# Sequence changes in an antibody Fv against the sulfur carrier protein ThiS

Target, sulfur carrier protein ThiS from a bacterium of the PVC group: MELTVNGENTDYDGEATLAGLVASMDADPERVATMLNDEIVKQEGRAAAALSEGDRVEILSFAGGG

Starting antibody Fv, heavy chain (HC) and light chain (LC): VH: QVQLQESGPGLVKPSETLSLTCTVSGGNGSLSKQAWGWIRQPPGKGLEWIGSILLAEIVYYNPSLKSRVTISVDTSKNQFSLKMNSMTAADTAVYYCARLIPGRLKRTKRTESSIFLYWGQGTLVTVSS VL: QSALTQPPSVSGAPGQRVAISCTGSSANIGKGKSVHWYQQLPRTAPKLLIYGTNERPSGVPDRFSGSQSGTSASLVITGLQPEDEADYFCQSTDSNDGSLVFGTGTKVTVL

Computed backbone of the complex, before any changes:
């Protein structure tokens, strides 16, 4: 599916949840903050947050990756 | 334009807790959708990051200070706060609050570092008996 | 701890070019983390001068420029002016623990 992740077009073919997307980026889920379509999604809610075609995702940390 | 103002006591006794508040004005949107931080500078010395809070959820602290620092956000008052326990003379410094631009995870090799975008004017805190 | 290393001071006459080095490690600058620079005029708060290694915020003259290579970054001031006399700090992020790390600071003196 096509997503916008951190302002970049992304072709994502993994698990269609926010938790799946975060895991695909080799991110520590406890050290990132996320928004789905401008709404904050806390770590415990990411597995239930379904991704859809055209969704906008922000994945933020102070470390900038890793 | 966003403006930040530190407030709190200028004098703290040894072993007591410092409480500082940063009041944010001139910005759009909720403080809970932004990144905020605290930095200190001992007189005549360099800058030391204390800690930061991201989306009112994720808190990162300087490892050397982590055991005695708490940062929180009060969106209803447009404020965020610093508590630092067990103050000593070595903690005498100018304390700054700041708005940060957080880093974004990238699928490429290039990664972004967090930026201290806007700074408060600073408030001197002296630890003395 | 992993402070970024800067020379304690550099100096130049008006109109000259000065450069300030910022040396980090493989955990920060060497991992491709961008470097930011802050100017602190006497008795004032730091102000963002360069971000993203080489980008200037609005209002910063083009005589300030930045670069990054390997584990190091550099701030260059050309056409040195008396008002450039200040402390300059680089800053990056440690990728291992997420720490925000400042450089040791450089005092620029205009002769």
């Amino acid at each position: 599916m096509e997503l916008t992740v951190n302002g970049e077009n992304t072709d994502y073919d993994g698990e269609a949840t926010l938790a799946g997307l975060v895991a695909s980026m080799d991110a520590d889920p406890e050290r990132v903050a996320t928004m789905l379509n401008d709404e904050i999604v806390k770590q415990e809610g990411r597995a239930a947050a379904a991704l859809s075609e055209g969704d906008r995702v922000e994945i933020l940390s102070f470390a900038g990756g890793g | 334009q966003v403006q930040l103002q530190e407030s709190g006591p200028g004098l703290v006794k040894p072993s007591e807790t410092l409480s500082l508040t940063c009041t944010v004005s001139g910005g759009n949107g909720s403080l809970s959708k932004q990144a905020w931080g605290w930095i200190r500078q001992p007189p005549g010395k360099g800058l030391e990051w204390i800690g930061s809070i991201l989306l009112a959820e994720i808190v990162y602290y300087n490892p050397s200070l982590k055991s005695r620092v708490t940062i929180s956000v009060d969106t209803s008052k447009n404020q965020f706060s610093l508590k630092m326990n067990s103050m000593t003379a070595a903690d005498t410094a100018v304390y700054y609050c700041a708005r940060l631009i957080p880093g974004r995870l990238k699928r490429t090799k290039r990664t972004e570092s967090s930026i201290f975008l806007y700074w408060g004017q600073g408030t001197l805190v002296t630890v003395s008996s | 701890q992993s402070a970024l290393t800067q020379p304690p001071s550099v100096s130049g006459a008006p109109g000259q070019r000065v450069a300030i080095s910022c040396t980090g490690s493989s955990a920060n600058i060497g991992k491709g983390k961008s470097v930011h620079w802050y100017q602190q005029l006497p008795r004032t708060a730091p102000k963002l001068l360069i971000y993203g290694t080489n980008e200037r915020p609005s209002g910063v003259p083009d005589r300030f420029s930045g670069s990054q290579s390997g584990t190091s970054a550099s701030l260059v001031i050309t056409g040195l002016q008396p008002e450039d006399e200040a402390d300059y700090f680089c800053q990056s992020t440690d990728s291992n623990d997420g720490s925000l790390v400042f450089g040791t600071g450089t005092k620029v003196t205009v002769l």

ThiS is a small protein that carries sulfur for the synthesis of the thiazole part of thiamin. Residues are numbered sequentially along each chain as shown, not by an antibody scheme. All structures and binding outcomes described here were computed from models, and none has been tested by experiment.

The modelled site combined an exposed strand, I59 to S61, with the loop that follows it, F62 to G66. Around these lay N6 and E8, the helix end at M25, the stretch from E30 to M35, and the loop from D38 to K42. The surface was mixed: F62, L60, I59, A33 and I40 offered nonpolar contacts, while E8, E58, R31 and K42 carried charge.

In the starting design, HC CDR2 covered the nonpolar part. L54 packed against A33, L60, S61 and F62, and L55 against A33, M35 and I40. HC CDR3 ran beside the target strand, with backbone hydrogen bonds from G103 to S61 and from L105 to I59 and N6. R104 and K106 formed salt bridges with E58 and E8. The light chain contributed less, mainly through K33, T93 and D97. This design was the first reference.

## 1. HC R107K

For the HC R107K variant, we expected binding to be about on par with the reference's. R107 sat in CDR3 and packed against target M25. K107 kept that contact, and no other change was seen. Both side chains are long and positively charged, which probably explains why the exchange made little difference. The reference kept R107.

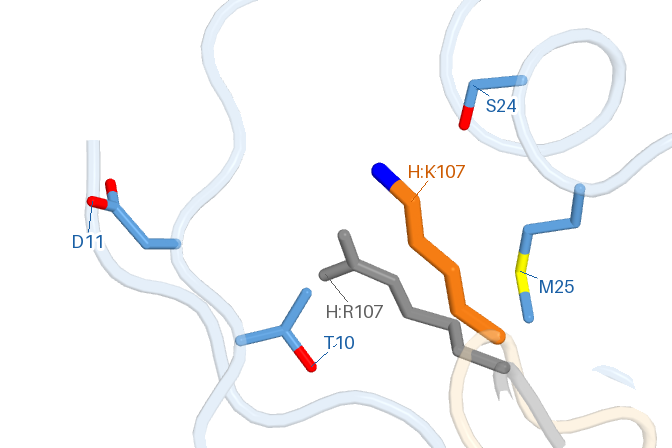
The HC R107K mutation near target residues T10, D11, S24 and M25, with the old side chain in gray, the new one in orange and the target in blue. Dashes in these pictures mark polar contacts in a single prediction; a bond that most other predictions lack is treated as absent in the text.

## 2. HC L54F + HC L105R

With HC L54F + HC L105R in place, the binder was predicted to underperform the reference. L54, in CDR2, had packed against A33, L60, S61 and F62. L105, in CDR3, had packed against M25, A27, I59 and G65, while its backbone bonded to N6 and I59. Neither new side chain could be placed reliably in the model, so their contacts remain unknown. A likely contributor was the charge that arginine brought to a largely nonpolar pocket, but the two mutations were made together and their effects cannot be separated. Both were dropped.

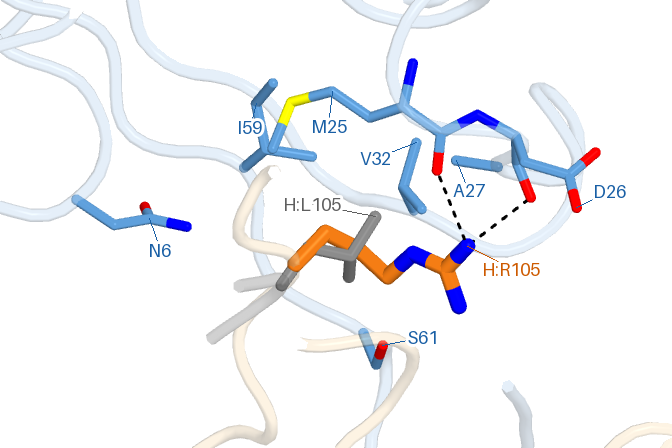
The HC L105R mutation near target residues N6, M25, D26, A27, V32, I59 and S61.

## 3. HC I58V + LC G98R

When HC I58V + LC G98R was introduced, the predicted verdict for binding was improvement. I58, in HC CDR2, had packed against V32 and A33; the shorter V58 kept only A33. G98, in LC CDR3, had made only marginal contact with R31, F62 and A63, and R98 now lay close to R31, a residue of the same charge. HC A35, S52 and L100 also lost their packing against F62. These contacts do not account for the gain, and neither mutation can be credited alone. Both were carried forward into the new reference.

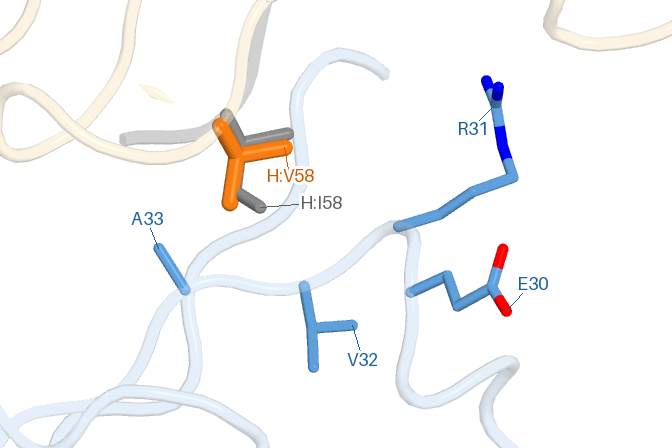
The HC I58V mutation near target residues E30, R31, V32 and A33.

## 4. HC T108N

For the HC T108N variant, the interface was predicted to bind about as well as before. T108 lay in CDR3 but held no lasting contact with the target, and N108 made none either. One small polar residue had replaced another at a position that took little part in the interface, which probably explains the neutral result. The reference kept T108.

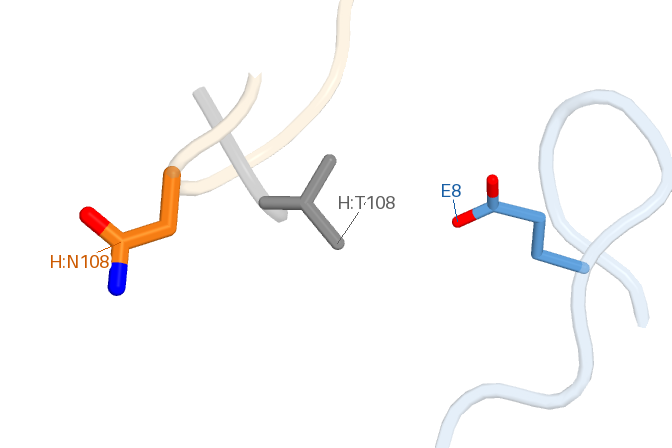
The HC T108N mutation, with target residue E8 drawn.

## 5. HC L105I

For the HC L105I variant, we expected binding to be roughly equal to the reference's. L105 packed against M25, A27 and I59 from CDR3. I105 still met M25 and I59, exchanged A27 for S61, and preserved the backbone hydrogen bonds to N6 and I59. The two side chains are equally nonpolar and similar in size, so the pocket probably accepted either. The reference kept L105.

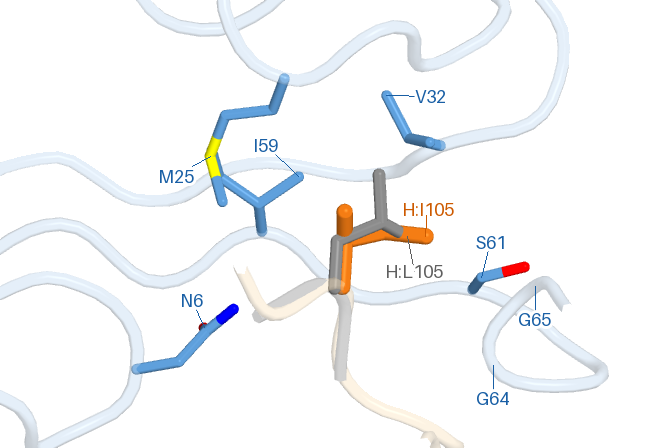
The HC L105I mutation near target residues N6, M25, V32, I59, S61, G64 and G65.

## 6. HC E57Y

With HC E57Y in place, the binder was predicted to match the reference approximately. E57, in CDR2, packed against K42, its opposite in charge, but also lay near E44, which shares its negative charge. Y57 removed both charge effects and packed more widely, against A33, I40 and K42. HC R104 also gained contact with L60. The wider nonpolar contact may have been offset by the lost attraction to K42. The reference kept E57.

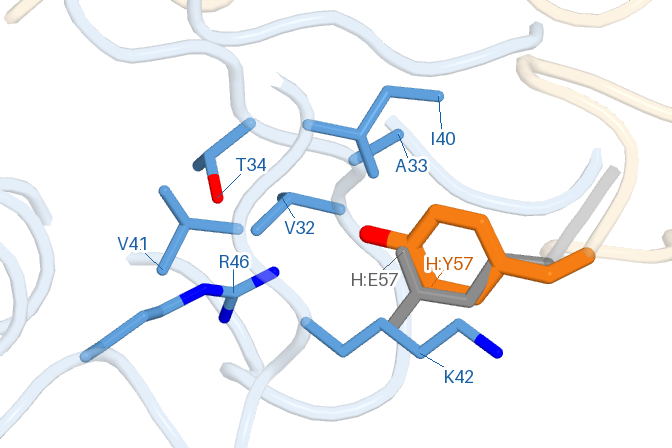
The HC E57Y mutation near target residues V32, A33, T34, I40, V41, K42 and R46.

## 7. HC Y60E

When HC Y60E was introduced, the predicted verdict for binding was improvement. The side chain of Y60, in CDR2, had hydrogen-bonded to the backbone of R31 and F62 and packed against both residues. E60 gave up those hydrogen bonds but formed a salt bridge with R31 and stayed packed against F62. Elsewhere, HC S52 and L100 gained contact with F62, and R104 with L60. The likely reason for the gain is that a negative charge suits the positively charged R31. E60 was carried forward into the new reference.

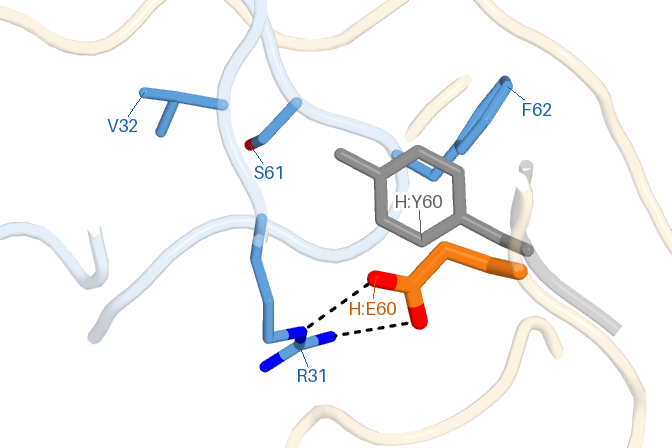
The HC Y60E mutation near target residues R31, V32, S61 and F62.

## 8. HC S52Y + HC T111R

For the HC S52Y + HC T111R variant, the interface was predicted to bind worse. S52, in CDR2, had packed against F62; Y52 did the same and added a side-chain hydrogen bond to the F62 backbone. T111, in CDR3, had packed against G64, and R111 reached both G64 and G65. The surroundings shifted, however: HC L54 and L100 lost F62, and L55 lost M35, while HC W49 and LC L100 gained F62. The larger side chains may have disturbed packing that already worked, though the pair does not show which one mattered. Both were dropped.

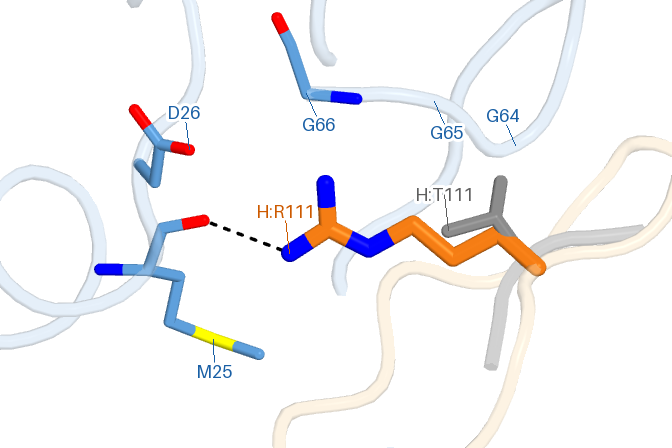
The HC T111R mutation near target residues M25, D26, G64, G65 and G66.

## 9. HC L55I

For the HC L55I variant, we expected binding to be weaker than the reference's. L55, in CDR2, packed against A33, M35 and I40, and I55 touched the same three residues. Nearby, HC L54 lost its contact with S61, while LC D97 gained one with G64. The contacts therefore explain little. Since the two side chains match in polarity and size, their different shapes may have mattered. The reference kept L55.

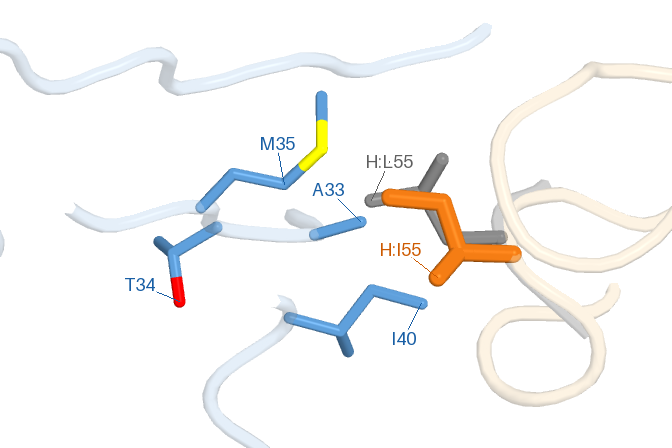
The HC L55I mutation near target residues A33, T34, M35 and I40.

## 10. LC L100Y

With LC L100Y in place, the binder was predicted to underperform the reference. L100, in CDR3 of the light chain, had only grazed F62 and A63, whereas Y100 packed firmly against F62. That contact came with losses on the heavy chain: L100 there no longer packed against F62, and S114 lost both its packing and its backbone-to-backbone hydrogen bond with the same residue. The bulkier aromatic ring may have crowded the other residues around F62. The reference kept LC L100.

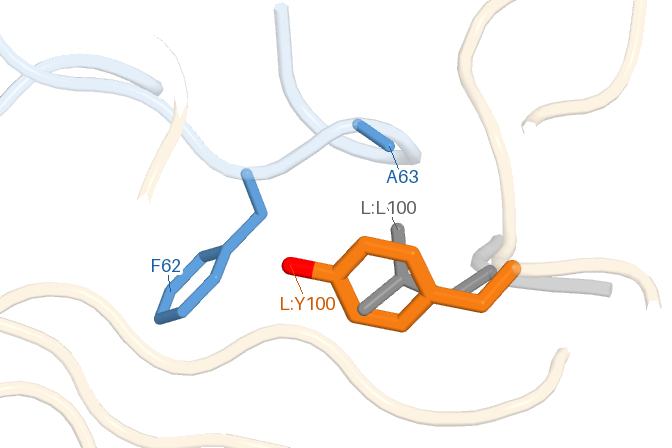
The LC L100Y mutation near target residues F62 and A63.

## 11. HC S114A

When HC S114A was introduced, the predicted verdict for binding was improvement. S114, in CDR3, had contacted F62 in three ways: by packing, by a backbone-to-backbone hydrogen bond, and by a side-chain hydrogen bond to the F62 backbone. A114 lost only the last of these, and LC L100 now packed against F62. A methyl group may suit the nonpolar surroundings of F62 better than a hydroxyl, although the loss of a hydrogen bond would not by itself suggest a gain. A114 was carried forward into the new reference.

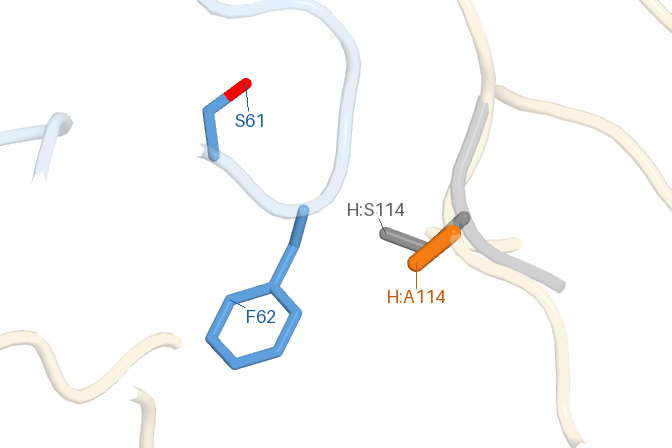
The HC S114A mutation near target residues S61 and F62.

## 12. HC S113R

For the HC S113R variant, the interface was predicted to bind worse. S113, in CDR3, had made only slight contact with F62, and R113 found no lasting partner on the target. Its neighbour A114 lost the backbone hydrogen bond to F62, HC A35 lost its packing there, and HC V58 lost V32. HC L55 gained L60. A large charged side chain probably fitted poorly beside the close contact between CDR3 and F62. The reference kept S113.

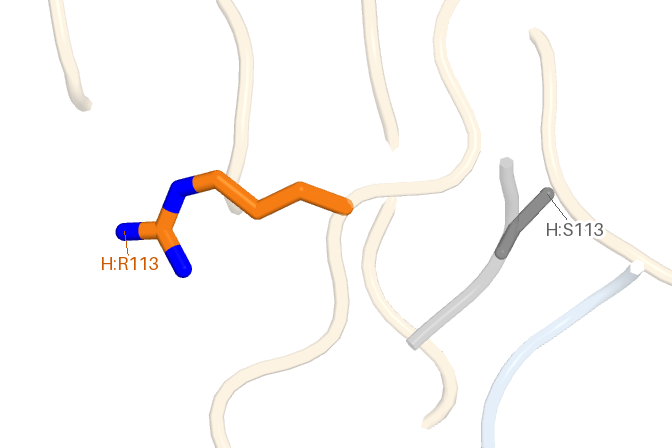
The HC S113R mutation, with the old binder laid onto the new pose and no target residue close enough to be drawn.

## 13. HC L55I + LC T93M

For the HC L55I + LC T93M variant, we expected binding to be much weaker than the reference's. As before, I55 touched the same residues as L55: A33, M35 and I40. In LC CDR3, M93 packed against A63 just as T93 had. The visible losses lay elsewhere: the backbone hydrogen bond from LC D97 to R31 and the packing of HC L105 against M25. HC L105 gained V32, and LC R98 packed against R31. HC L55I had already been unfavorable alone, but LC T93M was not tested separately, so its share is unknown. Both were dropped.

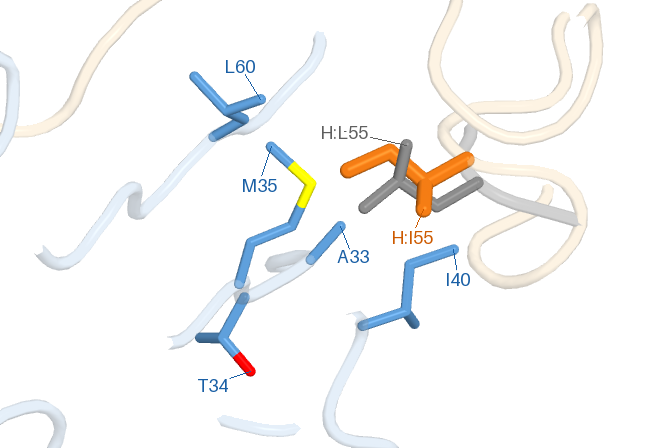
The HC L55I mutation near target residues A33, T34, M35, I40 and L60.

## 14. HC R104K

With HC R104K in place, the binder was predicted to perform about as well as the reference. R104, in CDR3, packed against N6 and formed a salt bridge with E58. K104 kept the packing, but the salt bridge was no longer seen. Lysine still places a positive charge in the neighbourhood of E58, which may be why the prediction barely moved. The reference kept R104.

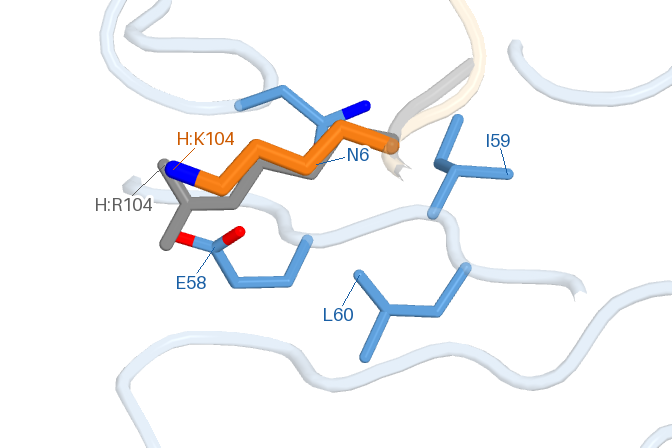
The HC R104K mutation near target residues N6, E58, I59 and L60.

## 15. HC G103V

When HC G103V was introduced, the predicted verdict for binding was improvement. G103, in CDR3, had met the target only through a backbone-to-backbone hydrogen bond with S61. V103 kept that bond and packed against A63. HC E112 gained a backbone hydrogen bond with G64, and HC L55 gained L60. In exchange, HC A35 and LC L100 lost F62, and HC L105 lost A27. The added nonpolar contact with A63 probably helped. V103 was carried forward into the new reference.

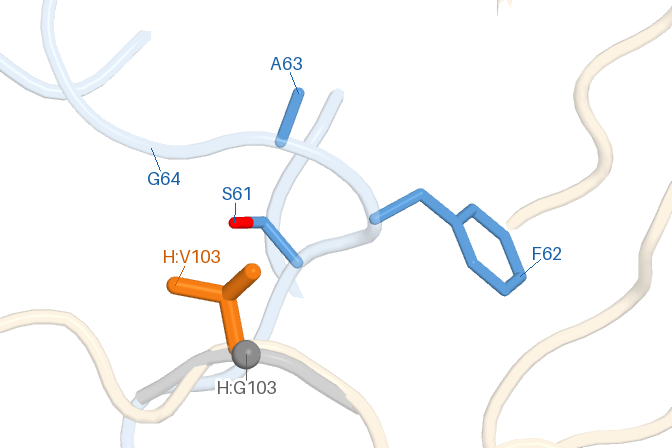
The HC G103V mutation near target residues S61, F62, A63 and G64.

## 16. HC R104I

For the HC R104I variant, the interface was predicted to bind worse. R104 had packed against N6 and L60, formed a salt bridge with E58, and hydrogen-bonded through its side chain to the N6 backbone. I104 kept only the packing against N6. HC L55 also lost L60, and HC K106 its packing against E8, while HC R110 gained G64. Isoleucine has no charge to offer E58, which probably accounts for much of the loss and agrees with the neutral result for lysine at this position. The reference kept R104.

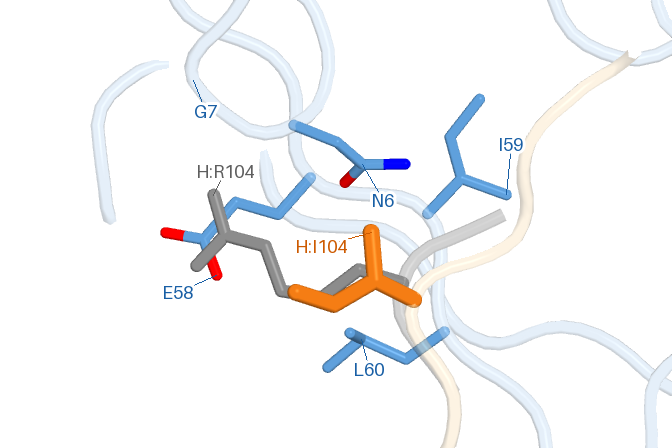
The HC R104I mutation near target residues N6, G7, E58, I59 and L60.

## Final design

The best design overall carried HC I58V, HC Y60E, HC G103V, HC S114A and LC G98R. It was predicted to bind far more strongly than the starting Fv, and its interface was modelled with confidence.

Final antibody Fv, HC and LC: VH: QVQLQESGPGLVKPSETLSLTCTVSGGNGSLSKQAWGWIRQPPGKGLEWIGSILLAEVVEYNPSLKSRVTISVDTSKNQFSLKMNSMTAADTAVYYCARLIPVRLKRTKRTESAIFLYWGQGTLVTVSS VL: QSALTQPPSVSGAPGQRVAISCTGSSANIGKGKSVHWYQQLPRTAPKLLIYGTNERPSGVPDRFSGSQSGTSASLVITGLQPEDEADYFCQSTDSNDRSLVFGTGTKVTVL

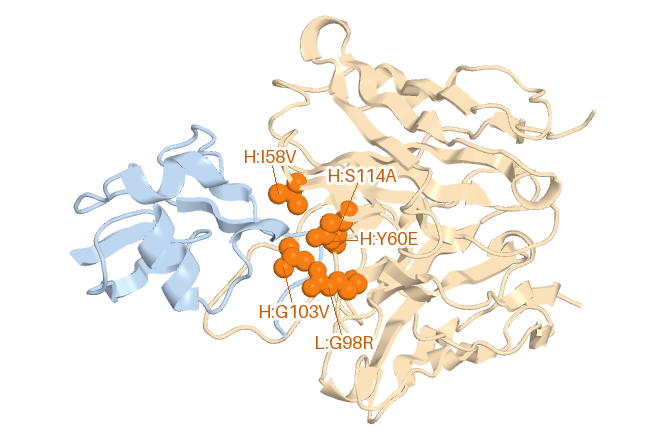
The whole final complex, with the target in pale blue, the binder in pale orange, and the side chains that differ from the start shown as orange spheres.

## What this target wants from a binder

The predictions favor a heavy chain that places nonpolar side chains over A33, I40, L60 and F62 and runs CDR3 along the strand from I59 to S61. At HC 55, leucine was preferred to isoleucine, even though both touched the same residues. HC 105 accepted leucine or isoleucine; arginine there appeared only in an unfavorable pair with HC L54F, so the case against it is suggestive. Valine at HC 103 was favored over glycine, adding contact with A63 while keeping the bond to S61.

Charge should complement the target. HC 60 favored glutamate facing R31, and HC 104 favored a positive side chain near E58, with arginine and lysine about equal and isoleucine worse. HC K106 bridged E8 in the final model but was never varied.

Around F62, small or modest side chains were favored: alanine over serine at HC 114, serine over arginine at HC 113, and leucine over tyrosine at LC 100. Extra contact with F62 did not guarantee a better prediction. The paired mutation at HC 52 and HC 111 also argues for caution with bulk, without showing which position was at fault.

HC 57, 107 and 108 tolerated the single changes tried, so they offer some freedom. HC I58V and LC G98R were favorable together, but their separate values are unknown, as is the effect of LC T93M alone.